Client: What surface of the target does the binder cover?

Consultant: A mostly helical patch, with a few loop residues, on a putative thioesterase domain-containing protein from Mannheimia. It mixes aliphatic and aromatic side chains with polar and charged ones.

Client: The binder is a 79-residue minibinder, and these are the sequences.

Target: MSVFDKNDLTNQFEQAVKSPESELNTLQEWLYQQIPAIALLDVRLEQADLQAVRLRANFAKNCNHHNTMFGGSIALIATACGWVSAFVQSNYNVHIVIKQSEIDYILPVTTDLVALCQPVSVEQIKKCQKMLQRFGKGSLNIECRLLSNNQLSAHWRGEFVIYSGKG

Starting binder: GLEDFDESDREFVKKQMRILAKYVGYDKTMALANSDEKNPEKLLKSLRYVMEKVFEKSPTLFPLLSTLEEFVKKALGEN

Predicted structure:
Amino acid sequence: MSVFDKNDLTNQFEQAVKSPESELNTLQEWLYQQIPAIALLDVRLEQADLQAVRLRANFAKNCNHHNTMFGGSIALIATACGWVSAFVQSNYNVHIVIKQSEIDYILPVTTDLVALCQPVSVEQIKKCQKMLQRFGKGSLNIECRLLSNNQLSAHWRGEFVIYSGKG
Amino acid sequence: GLEDFDESDREFVKKQMRILAKYVGYDKTMALANSDEKNPEKLLKSLRYVMEKVFEKSPTLFPLLSTLEEFVKKALGEN
């Protein structure tokens, strides 16, 4: 049993249901608990639904003395975006692990970074769901575009494996 | 377990149902929230039904619904 405060949970529900922004903030705070590194980088969740997942990372908090964003941060932000995309598209299944990923660095990142994942094909979702039902695990191949100053600055690809939850 | 379900738990569940049923706004969820259900098991299952409708409307509330679901599972004696 979680040792939760009943009044705190009640207050959180009351606040969260006030607006779509409040609902999204609730998910963002949870993600910070799951992936503390994105909180340290001040990564903000702007959208998380079946149409898109979009994160924004503040440049000033992620730049170095060369006035560009660290490549490791770019990869982390992309991976987090991909994870959230897999989470949303798997009907909020938390049992997701990354199997492999790759990133192409195209242009230096010199402004706030936007990470964007669009939904995978309907065919891929159906295959993933079928594999989950039949074998207890499925996969999703997700692409993330990283944009700075509205220019494609990196392109990330990753394969996530999704497992059936118990019960 | 249901044997540990006290009046504080009952009032907590009823309050969550009122907040969440109002958010969803369906006749059935409002009716469940307004009922005077005495049976703890039936009350907890009614809350779970309302939670399912909340998730259908706004999956982004998953974190709060998950915390509430853990409470419901413990109270019902489920894994």
């Amino acid at each position: 049993m979680s040792v939760f405060d009943k009044n705190d949970l009640t207050n959180q529900f009351e606040q969260a249901v006030k607006s779509p922004e409040s609902e999204l903030n609730t998910l963002q705070e949870w993600l910070y608990q799951q992936i503390p590194a994105i909180a340290l980088l001040d990564v903000r969740l702007e959208q998380a639904d079946l149409q898109a997942v979009r994160l924004r990372a503040n440049f000033a908090k992620n730049c170095n003395h060369h006035n560009t964003m660290f490549g490791g941060s770019i990869a982390l932000i992309a991976t987090a975006c991909g994870w959230v995309s897999a989470f949303v598209q798997s009907n909020y299944n938390v049992h997701i692990v990354i199997k492999q990923s790759e990133i192409d660095y195209i242009l230096p990142v010199t402004t706030d970074l936007v990470a964007l994942c669009q939904p995978v094909s309907v065919e891929q979702i159906k295959k993933c769901q079928k594999m989950l039902q039949r074998f207890g695990k499925g996969s999703l191949n997700i692409e993330c575009r990283l944009l700075s100053n509205n220019q494609l600055s990196a392109h990330w690809r990753g394969e996530f494996v999704i497992y059936s939850g118990k019960g | 377990g249901l044997e540990d379900f006290d009046e504080s738990d009952r009032e907590f569940v009823k309050k969550q149902m009122r907040i969440l049923a109002k958010y969803v706004g369906y006749d059935k969820t409002m009716a469940l929230a307004n009922s005077d259900e005495k049976n703890p098991e039936k009350l907890l299952k009614s809350l779970r039904y309302v939670m399912e409708k909340v998730f259908e409307k706004s999956p982004t509330l998953f974190p709060l619904l998950s915390t509430l679901e853990e409470f419901v599972k413990k109270a019902l004696g489920e894994n």

Consultant: The binder meets that patch mainly through its first and fourth helices. Every structure and outcome here is a prediction, with no measured affinity behind it.

Client: Each round is compared with the best design so far, the template. Good or bad for binding: A75M?

Consultant: Neither, by prediction. Position 75 is in the binder's fourth helix, and neither alanine nor the longer methionine keeps in contact with the target. The starting design remains the template.

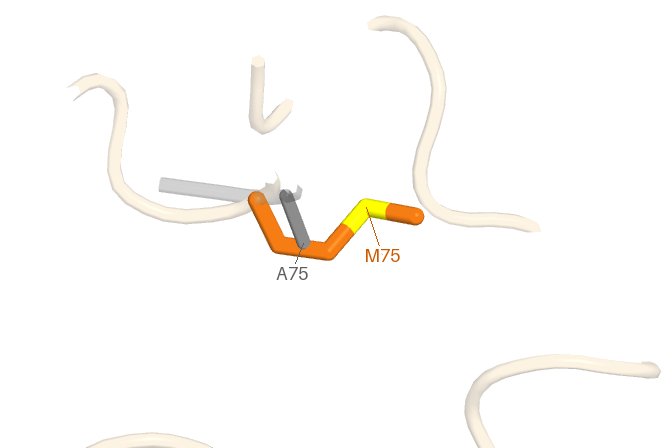
A75M has no target residue near enough to draw; close-ups show the old side chain in gray, the new in orange and any target residues in blue. Throughout, dashed lines are the polar contacts of just the one model drawn; the text counts only contacts that most of the models share.

Client: What's the binding verdict on Y23H+T67I+E70Q?

Consultant: Favorable: stronger predicted binding, so this becomes the template. In the first helix, H23 keeps tyrosine's contact with target V17 and its hydrogen bond to target E23. In the fourth, I67 lies against target F4 and L9 as threonine did, while position 70 loses a faint touch on target M1 and S2. Binder L61 also gains target T26. Isoleucine plausibly suits its greasy neighbors better than threonine, but no single replacement can take the credit.

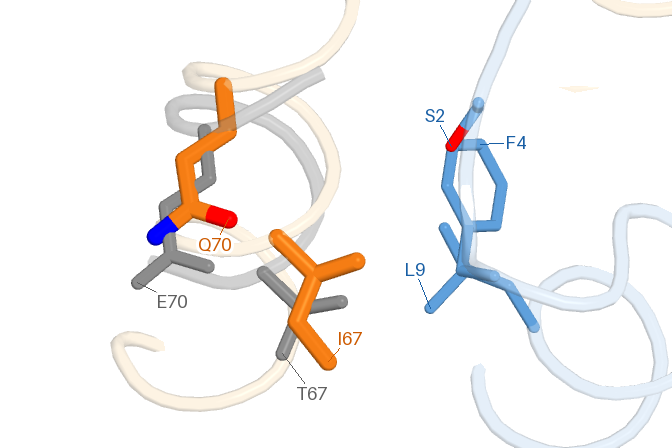
T67I and E70Q are shown with target S2, F4 and L9.

Client: What would you expect from I19L+L64I+F71E?

Consultant: Expect much weaker binding, so the template stays. L19 trades target E14 for T10, and I64 loses target L9. E71 still meets target F4 and hydrogen-bonds to the backbone of target D5, but puts like charges close together there. The binder shifts, gaining contacts around target S2 and F4 while losing its hydrogen bonds to target E23 and its contact with L27. Repulsion and poorer packing may both contribute.

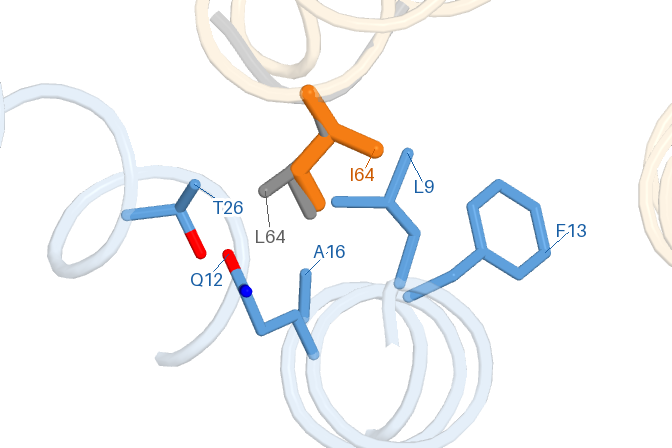
L64I is shown with target L9, Q12, F13, A16 and T26.

Client: Is F12W good or bad?

Consultant: Neither, in the model, and it is not kept. In the binder's first helix, tryptophan retains target F4 and K6, reaches L9, and hydrogen-bonds to T10 and the K6 backbone. Binder F71 also gains target K6, but binder S8 loses its hydrogen bond to that lysine. Added contacts need not mean a better design.

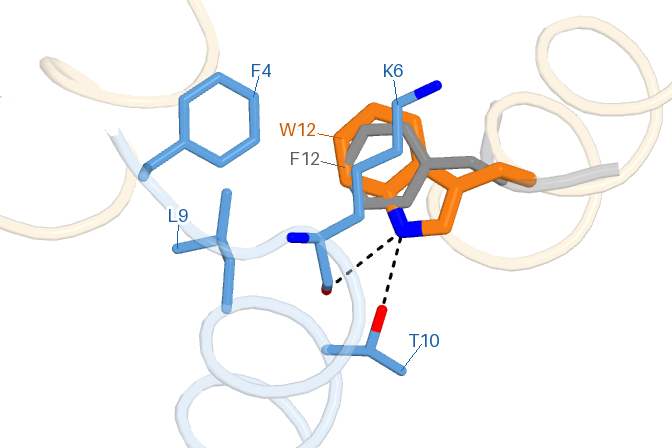
F12W is shown with target F4, K6, L9 and T10.

Client: And the verdict on L64Y?

Consultant: Unfavorable: far weaker predicted binding. The binder's leucine, in the fourth helix, nestles among target L9, Q12, F13 and T26. With tyrosine, the binder cannot be placed reliably, so there are no new contacts to read. The ring may be too bulky, or its hydroxyl hard to bury. Leucine stays.

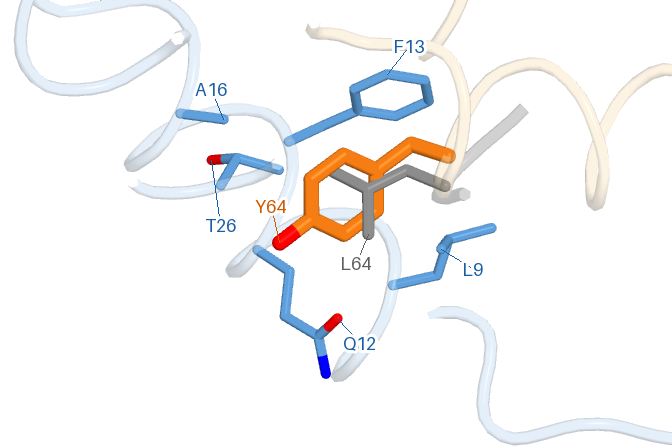
L64Y is shown with target L9, Q12, F13, A16 and T26.

Client: What should I expect from L64F?

Consultant: Much weaker binding is likely, and this is dropped too. Again no trustworthy arrangement emerges. Phenylalanine has no hydroxyl, which suggests that the ring itself fits badly in leucine's place.

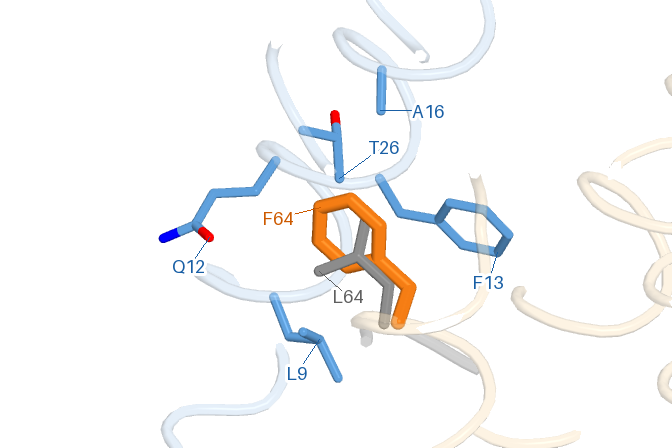
L64F is shown with target L9, Q12, F13, A16 and T26.

Client: Good or bad: F62W?

Consultant: Good, by prediction, and it joins the template. Both rings sit on the fourth helix against target W30, F87, Y92 and V94. The partners are unchanged, but the broader indole probably covers this aromatic patch more fully. A backbone hydrogen bond also appears between binder T60 and target L27.

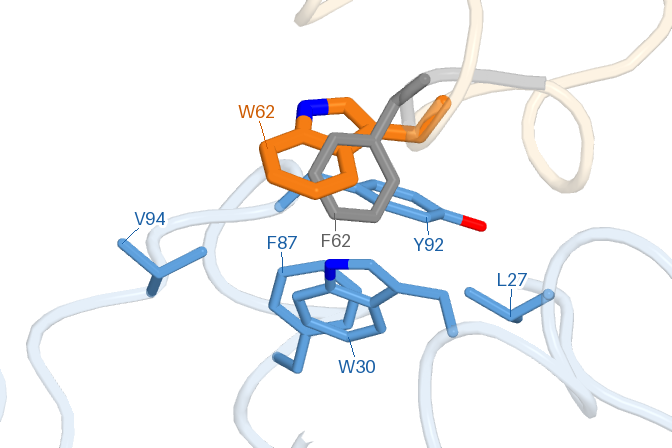
F62W is shown with target L27, W30, F87, Y92 and V94.

Client: What's the verdict on T60A?

Consultant: Favorable: computed binding is stronger, and alanine is carried forward. Near the start of the fourth helix, threonine touches target L24 and L27 and hydrogen-bonds to the backbones of E23 and L27. Alanine rests against the same residues without those bonds, and binder L61 loses target T26. The contacts do not explain the gain, though alanine generally suits a helix better than threonine.

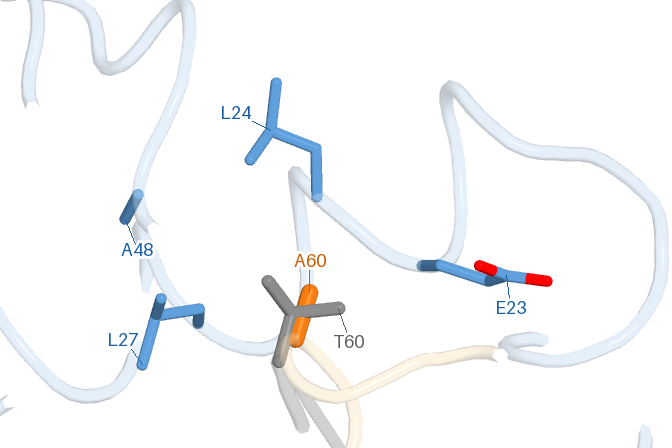
T60A is shown with target E23, L24, L27 and A48.

Client: What would you expect with L61K?

Consultant: Expect far weaker binding, so the template is unchanged. The binder's leucine lies against target A16 and E23, and with lysine the position of the whole binder becomes uncertain. A nearby glutamate might seem to invite a positive charge, but this spot probably needs nonpolar packing.

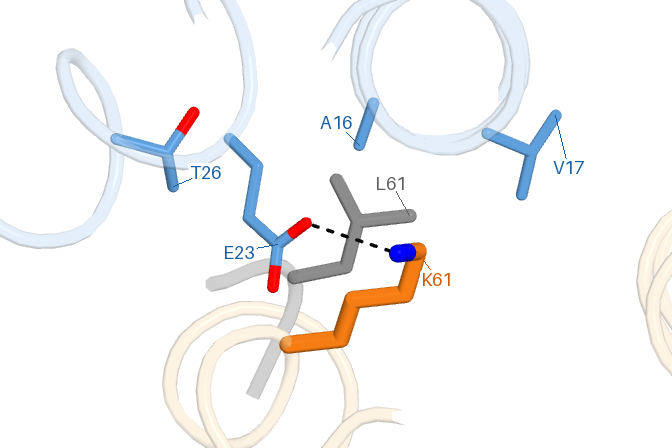
L61K is shown with target A16, V17, E23 and T26.

Client: Is F55E+A60K+F71A good or bad?

Consultant: Bad, by a wide predicted margin, and none is kept. In the third helix, E55 gives up phenylalanine's contact with target Y92. K60 keeps alanine's partners and adds a hydrogen bond to the backbone of target A48, while A71 still touches target F4. Binder W62 loses target F87 and Y92, and binder H23 loses its bond to target E23. A loosened hold on the aromatic patch may be the cost, but the replacements cannot be judged separately.

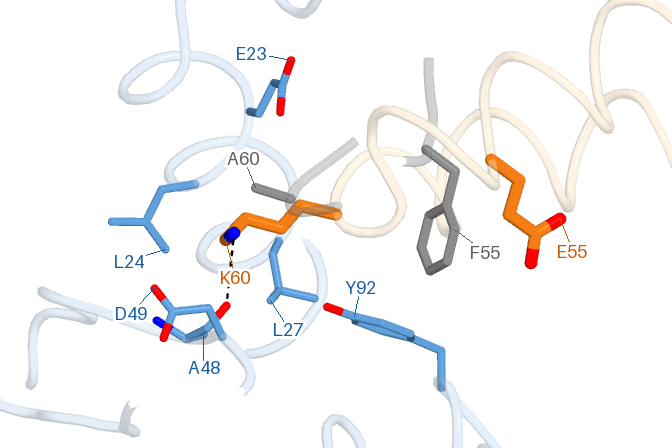
A60K and F55E are shown with target E23, L24, L27, A48, D49 and Y92.

Client: What's the binding verdict on H23Y?

Consultant: Indifferent: no real predicted change, so histidine stays. Either ring touches target V17 and hydrogen-bonds to target E23, and tyrosine's added packing against that glutamate brings no clear benefit. This hints that the earlier gain owed more to T67I, E70Q or both.

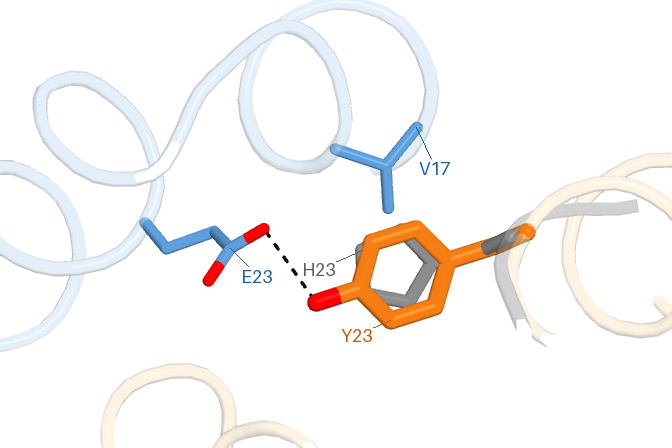
H23Y is shown with target V17 and E23.

Client: What should I expect from K15Q?

Consultant: Expect roughly unchanged binding. In the first helix, lysine leans on target T10, whereas glutamine only grazes it. Neither that contact nor the charge seems to matter much, and the template keeps lysine.

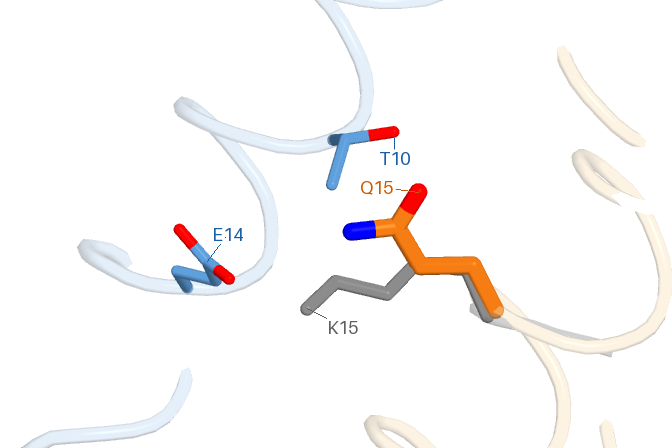
K15Q is shown with target T10 and E14.

Client: Good or bad for binding: L64A?

Consultant: Bad, with a large predicted loss. Alanine keeps target F13 but no longer reaches L9, Q12 or T26. It probably leaves empty a hollow that the rings overfill, so leucine remains.

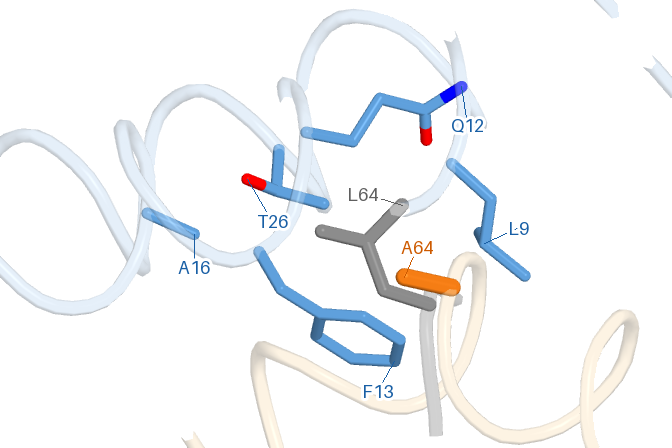
L64A is shown with target L9, Q12, F13, A16 and T26.

Client: And the verdict on L64V+L65F+L68N?

Consultant: Unfavorable: much weaker modelled binding, and the template stands. All lie in the fourth helix. V64 retains only target F13, F65 loses that residue, and polar N68 keeps it but loses target L9. The first helix readjusts: binder F12 trades target F4 for L9, and Q16 takes over from L20 against target F13. The leucines probably work as a hydrophobic cluster, though their separate shares are unknown.

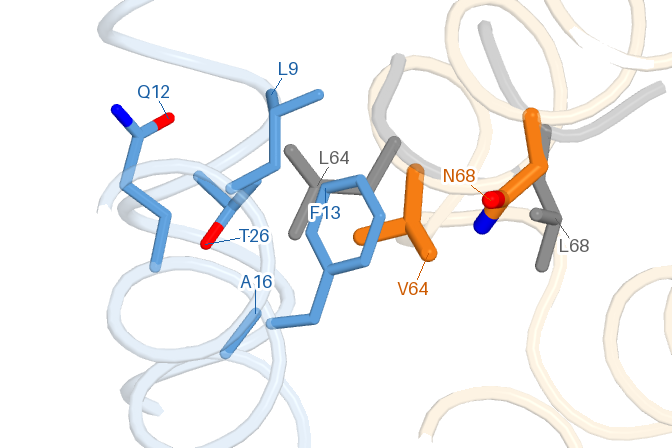
L64V and L68N are shown with target L9, Q12, F13, A16 and T26.

Client: What would you expect from S8E+I19V+L20I?

Consultant: Expect weaker binding, so these first-helix replacements are dropped. E8 turns a hydrogen bond with target K6 into a salt bridge. The shorter V19 keeps target E14 but loses F13, which I20 still touches and binder Q16 now meets. Poorer packing on F13 may outweigh the salt bridge, but no replacement is isolated here.

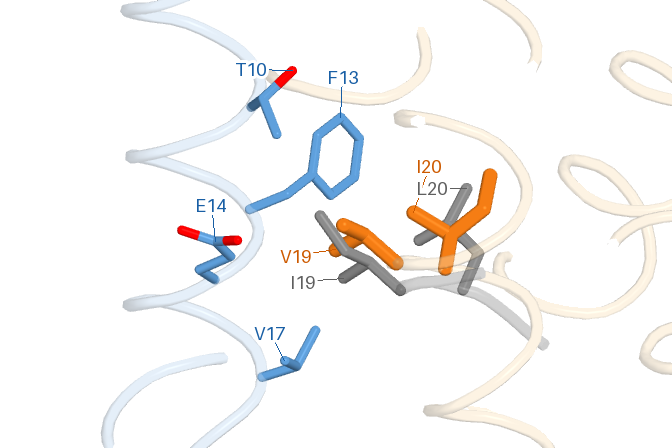
I19V and L20I are shown with target T10, F13, E14 and V17.

Client: Which design is best overall?

Consultant: The one carrying Y23H+T60A+F62W+T67I+E70Q. It is predicted to bind far better than the start, with a confidently modelled interface.

Final binder: GLEDFDESDREFVKKQMRILAKHVGYDKTMALANSDEKNPEKLLKSLRYVMEKVFEKSPALWPLLSILEQFVKKALGEN

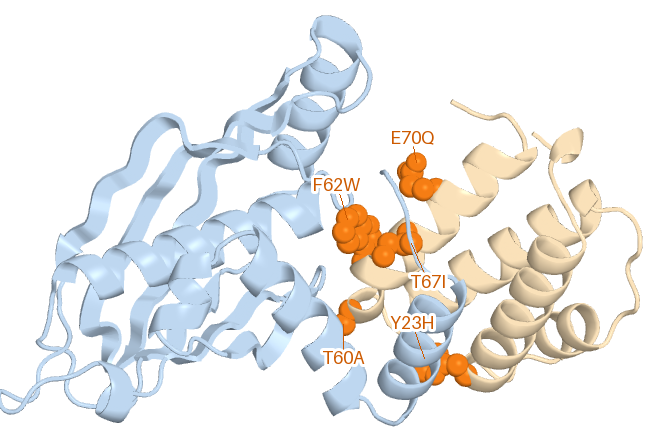
The final complex shows the target in pale blue and the binder in pale orange, with side chains that differ from the start as orange spheres.

Client: So what does this target want from a binder?

Consultant: The predictions favor a closely fitted hydrophobic face on the fourth helix. That means leucine at binder position 64, leucine at 61, alanine over threonine at 60, and tryptophan at 62 against target W30, F87, Y92 and V94. With less direct evidence, they support binder I19, L20, L65, I67, L68 and F71 over target F4, L9 and F13, and binder F55 beside target Y92.

Binder 23 can be histidine or tyrosine, hydrogen-bonding to target E23, and the replacements tried at 12, 15 and 75 make little difference. The predictions argue against rings or a small side chain at 64 and lysine at 61, and, more tentatively, against trading the interface's other hydrophobic residues for polar or acidic ones.